A glycine at the end of a helix left the backbone exposed at this site on the bacterial ribonuclease VapC. Around it lay helical leucines, a short loop, and a second helical surface mixing alanines with acidic residues.

Target sequence: MIAVDTNVLVRYLTNDDVEQARKAMTVLAGPDVILLPHTVLLELEWVLRAAYDLPPETIHRSLLQVLGLANVQIEKADDVAKALSWYESGMDFADALHLALATGVDRLLTFDQRFVKAAKAQGLPVQHIPIPSD

Starting 68-residue minibinder: SRMLARLRRIARRLGADEELFQEIFAEFAEKFADYVKALADDDNVSGNIYVRILFNSFLAKKLKEIRQ

In silico complex, binder last:
Amino acid sequence: MIAVDTNVLVRYLTNDDVEQARKAMTVLAGPDVILLPHTVLLELEWVLRAAYDLPPETIHRSLLQVLGLANVQIEKADDVAKALSWYESGMDFADALHLALATGVDRLLTFDQRFVKAAKAQGLPVQHIPIPSD
Amino acid sequence: SRMLARLRRIARRLGADEELFQEIFAEFAEKFADYVKALADDDNVSGNIYVRILFNSFLAKKLKEIRQ
Repeated sequence: MIAVDTNVLVRYLTNDDVEQARKAMTVLAGPDVILLPHTVLLELEWVLRAAYDLPPETIHRSLLQVLGLANVQIEKADDVAKALSWYESGMDFADALHLALATGVDRLLTFDQRFVKAAKAQGLPVQHIPIPSD
Repeated sequence: SRMLARLRRIARRLGADEELFQEIFAEFAEKFADYVKALADDDNVSGNIYVRILFNSFLAKKLKEIRQ
């Protein structure tokens, strides 16, 4: 069992460096089981959005492509699948992943009204922190 | 469905015979019934990939439990 960092996945997905992309594909198609940490998955979405200006639909397909590789494994895959579905519906990926992995909580509190609105549309327990009336 | 054939091949590579695959898949399909509906339609590309992601994790856990 091995792990890869975010840049290996970026090269595989973008092919912006042909030699590194070929090496990345060789590793990802190799015999080793690859553990993908949640933090790497989170960073991957950020890099594709912020550094490569990719639209959410393209990033979603790219995340599915990586997670769908035969030798890639991720902890709590059912929670990650929920996060990917909420992301597909328009939720910010970090918000979606944080909410999906917050198992056993009654609610998630935030200052982010966009997160509250997106979560409410999915029937999910995200609430704005109350502002004291004073 | 093409994804069901793929899932069977994945299980076989990990040493599960057809009987064991069917037992594991039946339990998987009960737990993830809404996702498994995607297997009926090969053109539901993202839905079939969700099934593969979930099955890979479920299969690995089940085989580890059996081989303790």

All structures and binding changes described here were predicted by a computational model, and none was measured.

The starting binder, which served as the first reference, engaged mainly through helix 4. Its I49, R52 and I53 met the target's L64, G68 and L67, respectively, while its Y50 reached between the target's H60 and L84, and its L54 covered the target's D78 and A81.

## Trial 1: Positions 52 and 53

The double mutant R52->L/I53->H underperformed the reference in silico. R52 had hydrogen-bonded to the backbone of target G68, and I53 had rested against target L67. The variant could not be placed reliably, but a polar histidine was plausibly a poor partner for that leucine.

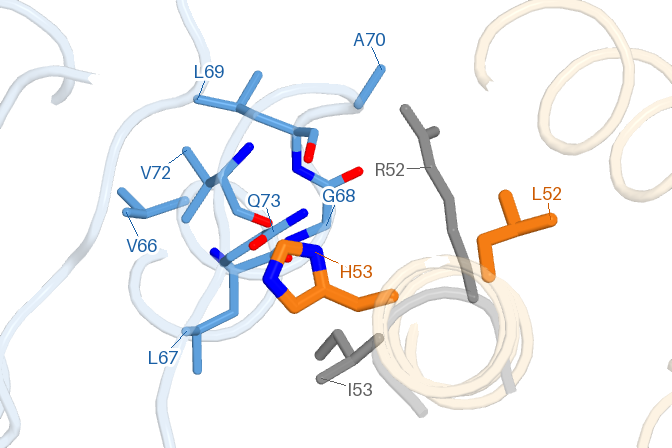
R52->L/I53->H laid onto the reference pose, with old side chains gray, new ones orange, and target residues, including L67 and G68, blue. Each close-up shows one of several predicted models, with close polar atoms joined by dashes; a bond that most other predictions lack is treated as absent in the text.

## Trial 2: Positions 50 and 54

The predicted effect of Y50->Q/L54->Y was negative. Y50 had combined nonpolar packing with hydrogen bonds to target H60 and the backbone of L84 and S85. No dependable pose emerged, so losing that ring and crowding target A81 at binder position 54 both remained possible causes.

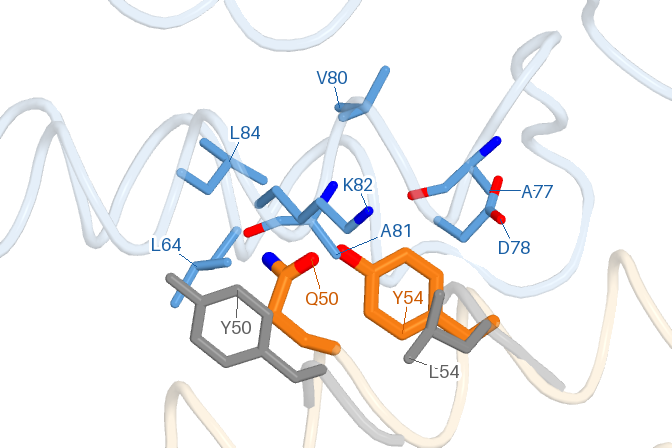
Y50->Q/L54->Y laid onto the reference pose near target L64, D78, A81 and L84.

## Trial 3: Position 49

I49->M was predicted to be beneficial and entered the reference. Both side chains lay against target L64, but flexible, unbranched methionine may have fitted it more easily. Farther along helix 4, the backbone of binder N56 gained a hydrogen bond to target Q73.

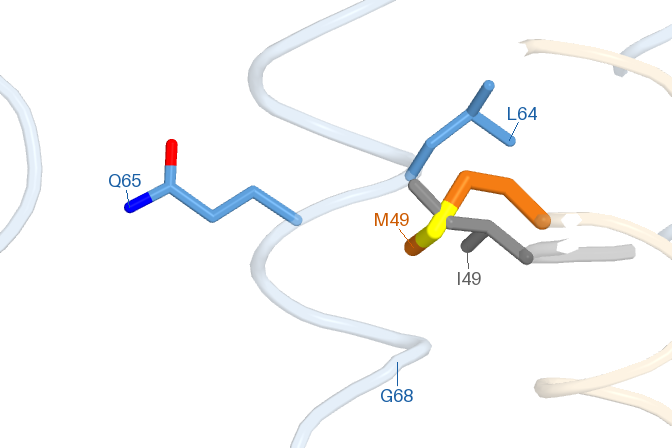
I49->M beside target L64, Q65 and G68.

## Trial 4: Position 52

R52->F was predicted to be neutral and was not kept. The ring gave up arginine's hydrogen bond and lay over target G68 and L69. Binder R6 took up bonding to the G68 backbone, and binder N56 shifted its bonds along the target backbone to A70 and V72. Gains and losses apparently balanced.

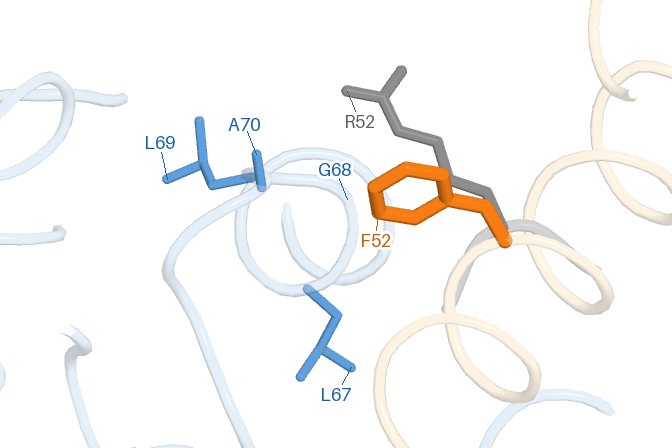
R52->F beside target G68 and L69.

## Trial 5: Positions 50 and 60

With Y50->L/A60->E, the design was far less likely to bind, by the model, and had no reliable pose. Leucine could not reproduce the tyrosine's hydrogen bonds, which in this reference also reached target E88. Glutamate added charge where A60 had only grazed target Q73, and the two effects could not be separated.

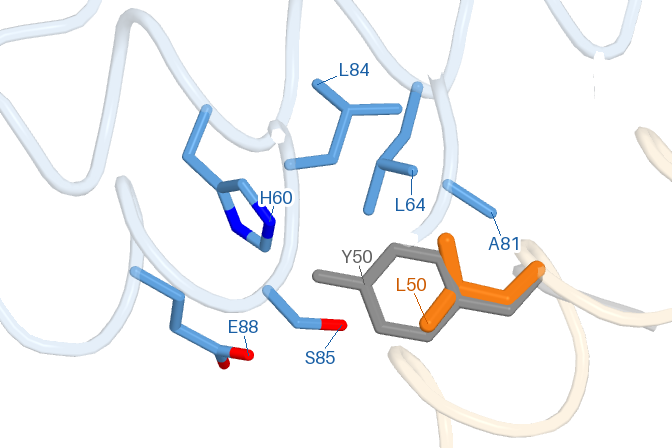
Y50->L among target H60, L64, L84 and E88.

## Trial 6: Valine at 57

S57->V had a strongly negative predicted effect. This helix 4 serine had only brushed target Q73, I74 and A77, yet replacing it left the binding geometry uncertain. A branched side chain may have been too bulky for the gap.

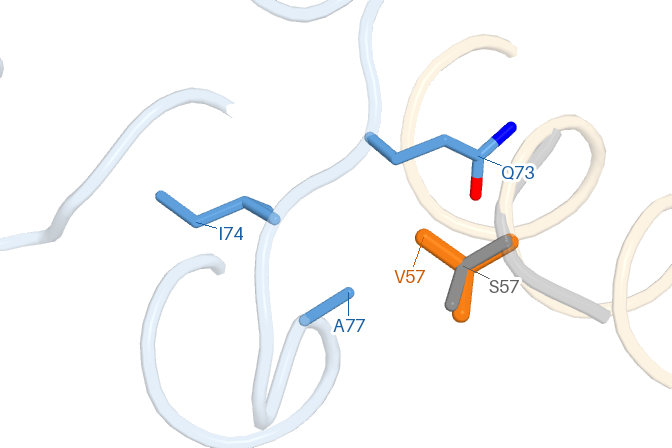
S57->V facing target Q73, I74 and A77.

## Trial 7: Methionine at 57

S57->M also underperformed by a wide margin in silico, again without a trustworthy pose. Flexibility did not help where valine had failed, suggesting that the space beside target I74 and A77 called for serine's small size, its polarity, or both.

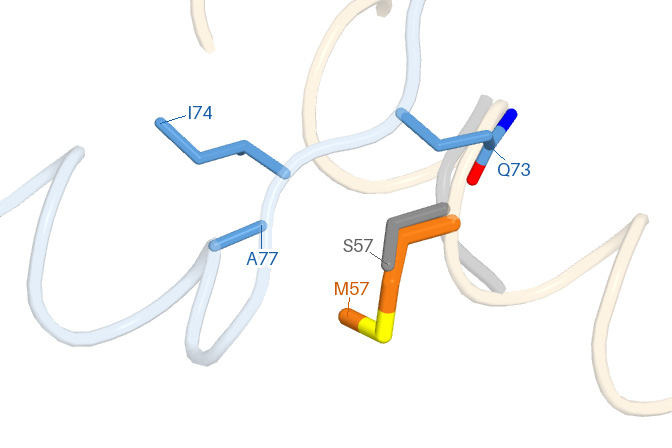
S57->M facing target Q73, I74 and A77.

## Trial 8: Positions 50 and 54

Y50->F/L54->V was predicted to be highly deleterious. It removed the hydroxyl available to target H60 and E88 and shortened the side chain covering target A77, D78 and A81. The model settled on no clear arrangement, and either loss could have been responsible.

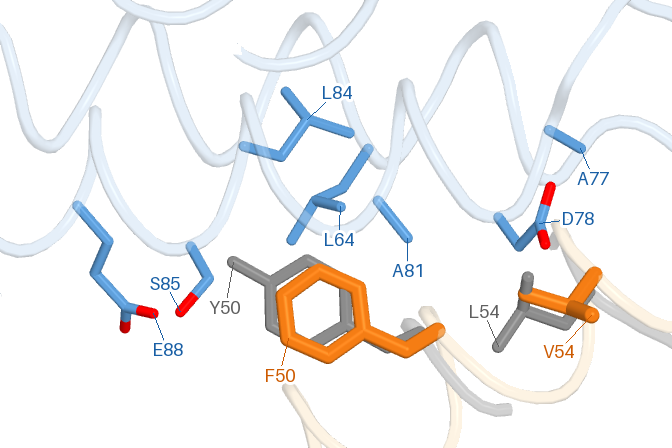
Y50->F/L54->V near target D78, A81, L84 and E88.

## Trial 9: Position 10

I10->L, in binder helix 1, outperformed the reference in silico and was carried forward. Isoleucine had made no lasting contact, whereas leucine reached A70 in the target loop. Moving the branch point outward probably brought a methyl group within reach of that alanine.

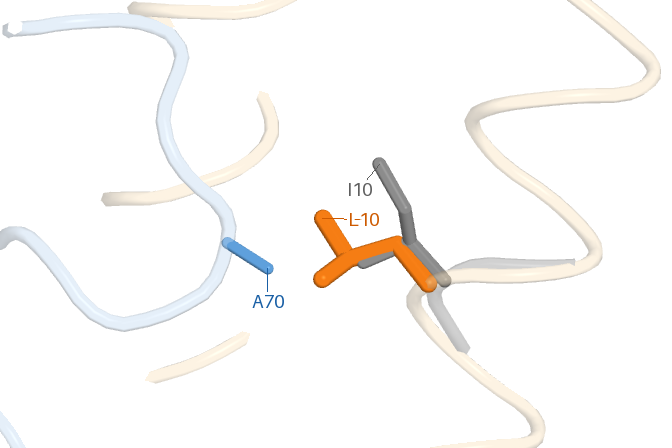
I10->L beside target A70.

## Trial 10: Positions 52 and 60

R52->F/A60->R had a large positive predicted effect, and both mutations joined the reference. Where alanine had scarcely reached target Q73, R60 lay along it and hydrogen-bonded to target N71 and the A70 backbone. F52 covered target G68, while binder R6 and N56 bonded to the backbone of G68 and A70, respectively. Since R52->F alone had been neutral in an earlier background, the long, hydrogen-donating R60 probably supplied most of the gain.

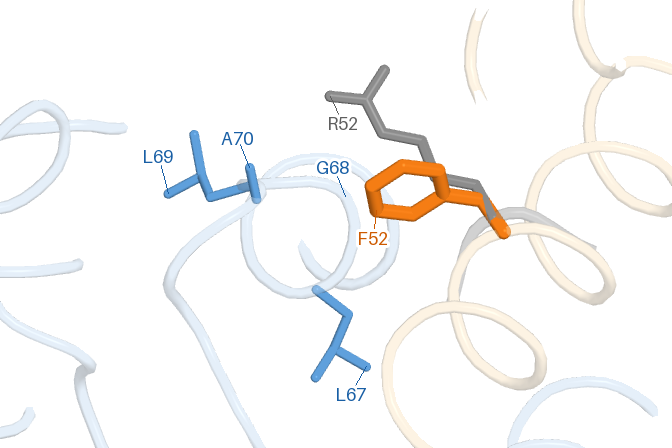
R52->F against target residues L67 through A70.

## Trial 11: Positions 6 and 13

The helix 1 pair R6->P/R13->L made binding much less likely, by the model. Proline lost the arginine's bond to the target G68 backbone, and leucine only skimmed target A70, on which R13 had rested. Proline, which lacks a backbone NH, may also have disturbed the helix.

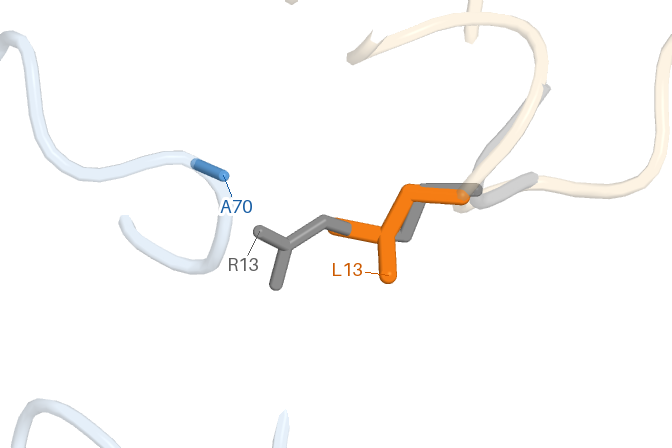
R13->L beside target A70.

## Trial 12: Positions 13 and 52

R13->M/F52->N was predicted to be deleterious. Methionine preserved the contact with target A70, while asparagine exchanged the ring's packing on target G68 for a backbone hydrogen bond. Covering the glycine may have mattered more than bonding to it, although the lost charge of binder R13 could also have contributed.

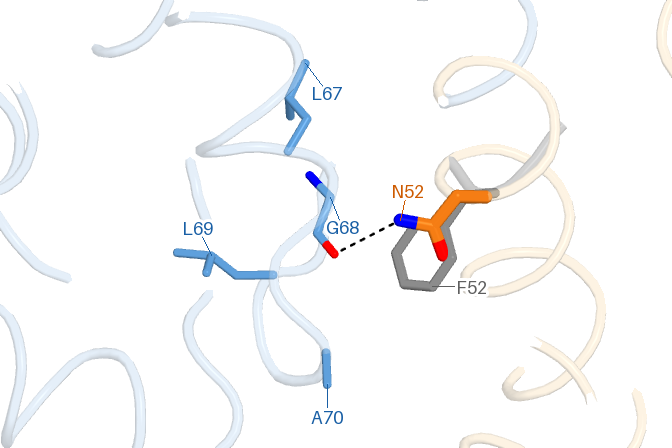
F52->N beside target G68 and L69.

## Trial 13: Positions 10 and 49

In silico, L10->Y/M49->R greatly underperformed the reference. Y10 kept its contact with target A70 and added a backbone hydrogen bond, and R49 touched target Q65 as well as L64. However, binder S46 and Y50 lost their bonds to target E88. The local gains may have come at the cost of the fit around Y50.

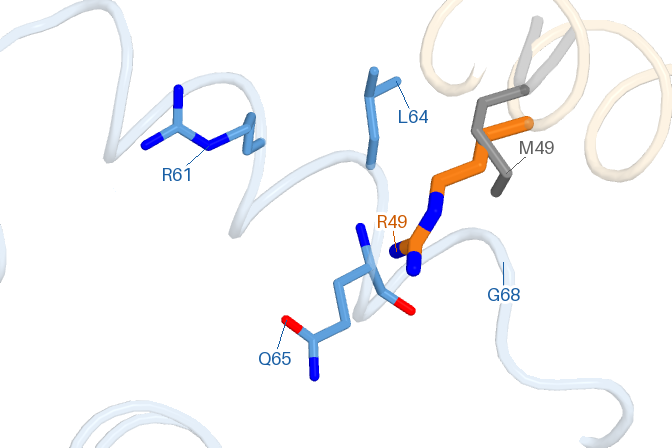
M49->R near target R61, L64 and Q65.

## Trial 14: Position 50

For Y50->F alone, the predicted effect was strongly negative. The ring still sat against target L64, L84 and S85, and even gained A81, but the hydrogen bonds to target H60, E88 and the L84 and S85 backbone disappeared. Only a hydroxyl had been removed, implying that nonpolar contact could not replace its polar network.

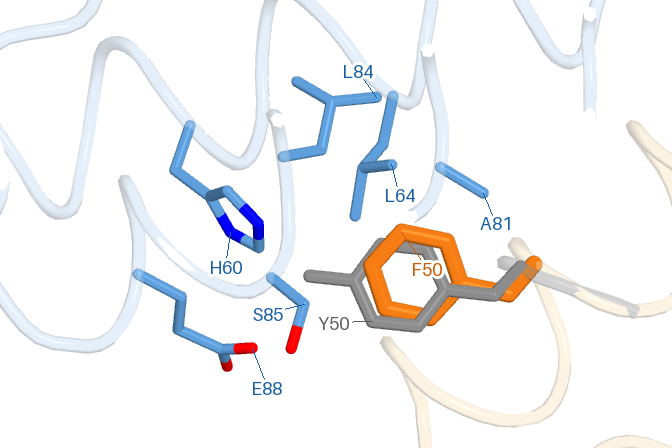
Y50->F among target H60, L84, S85 and E88.

## Trial 15: Positions 16 and 32

A16->V/F32->Y, both in binder loops, made the design more likely to bind, by the model, and it became the reference. Neither residue at position 16 held a steady target contact, and either ring at 32 merely grazed target D78. The contacts did not explain the gain.

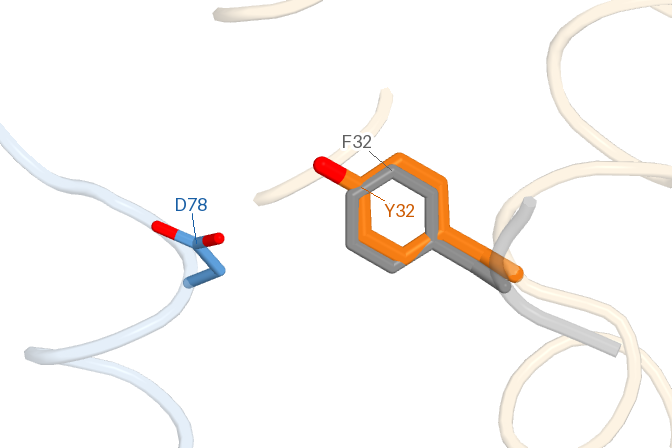
F32->Y near target D78.

## Trial 16: Positions 53 and 60

I53->V/R60->I was predicted to be severely deleterious. The new side chains still touched target L67 and Q73, respectively, but R60's bonds to target A70 and N71 were gone, and binder R13 and N56 also let go of A70. A new bond from binder Y32 to target D78 did not compensate. Release of the target loop was a likely cause, though the smaller valine may have shared the blame.

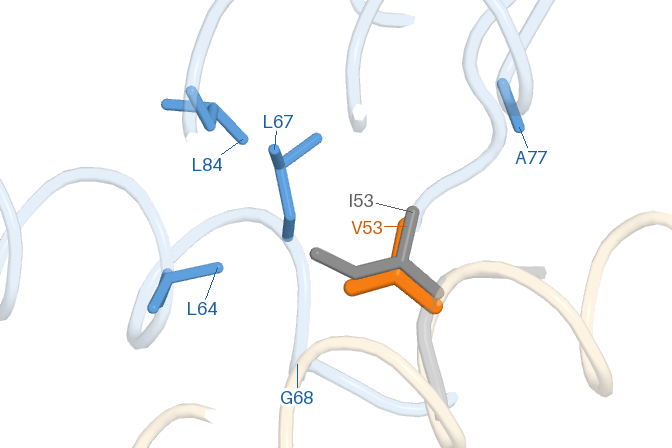
I53->V near target L64 and L67.

## Trial 17: Positions 10 and 54

L10->Y/L54->R underperformed heavily in silico and could not be positioned with confidence. L10 had met target A70, and L54 had covered target D78 and A81. Arginine may have fitted poorly over A81 despite the neighboring acid, but Y10, also present in trial 13, was an equally possible cause.

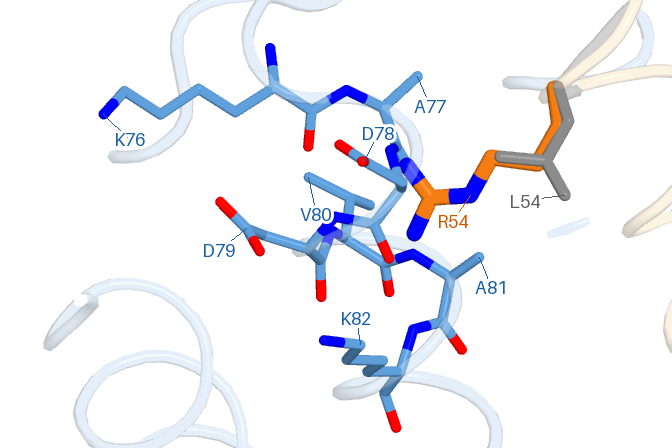
L54->R laid onto the reference pose near target D78, A81 and K82.

## Trial 18: Positions 13 and 52

R13->K/F52->Y was predicted to be neutral, leaving the reference unchanged. Tyrosine kept the ring over target G68 and added a bond to its backbone, while lysine replaced arginine's packing on target A70 with glancing contacts to A70 and N71. The changes may have offset each other.

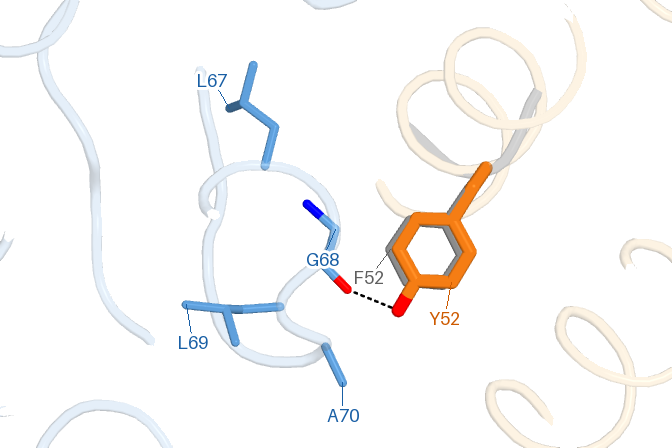
F52->Y beside target G68 and L69.

## What the predictions favored

The best design came from trial 15 and carried I10->L/A16->V/F32->Y/I49->M/R52->F/A60->R. It far outperformed the start in silico, with a confidently modelled interface.

Final sequence: SRMLARLRRLARRLGVDEELFQEIFAEFAEKYADYVKALADDDNVSGNMYVFILFNSFLRKKLKEIRQ

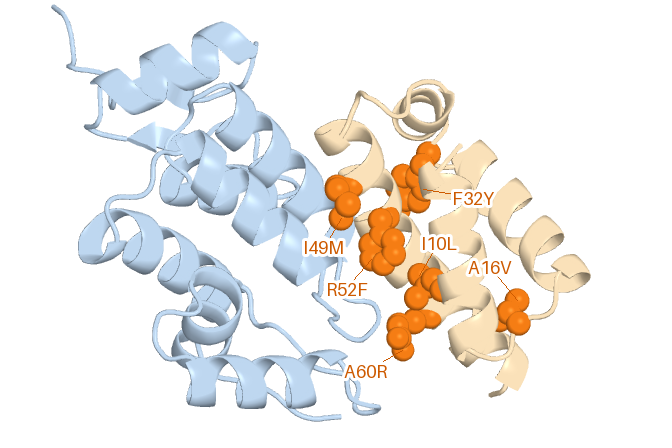
The final complex, with the target pale blue, the binder pale orange, and side chains differing from the start as orange spheres.

The predictions favored a helix anchored by tyrosine at binder position 50, its ring against target L64 and L84 and its hydroxyl available to H60 and E88. Nonpolar binder residues surrounded it: M49 on target L64, I53 on target L67, and L54 on target D78 and A81. Position 52 accepted phenylalanine, tyrosine or arginine, each large enough to cover target G68.

At the target loop, the model preferred hydrogen-bond donors, notably binder R60 supported by R6 and N56, with binder L10 and R13 against target A70. The clearest things to avoid were removing the Y50 hydroxyl and putting a larger, nonpolar residue in place of S57. Proline at 6, tyrosine at 10, arginine at 49, and replacements of I53, L54 or R60 were also disfavored, though only ever tested alongside another mutation.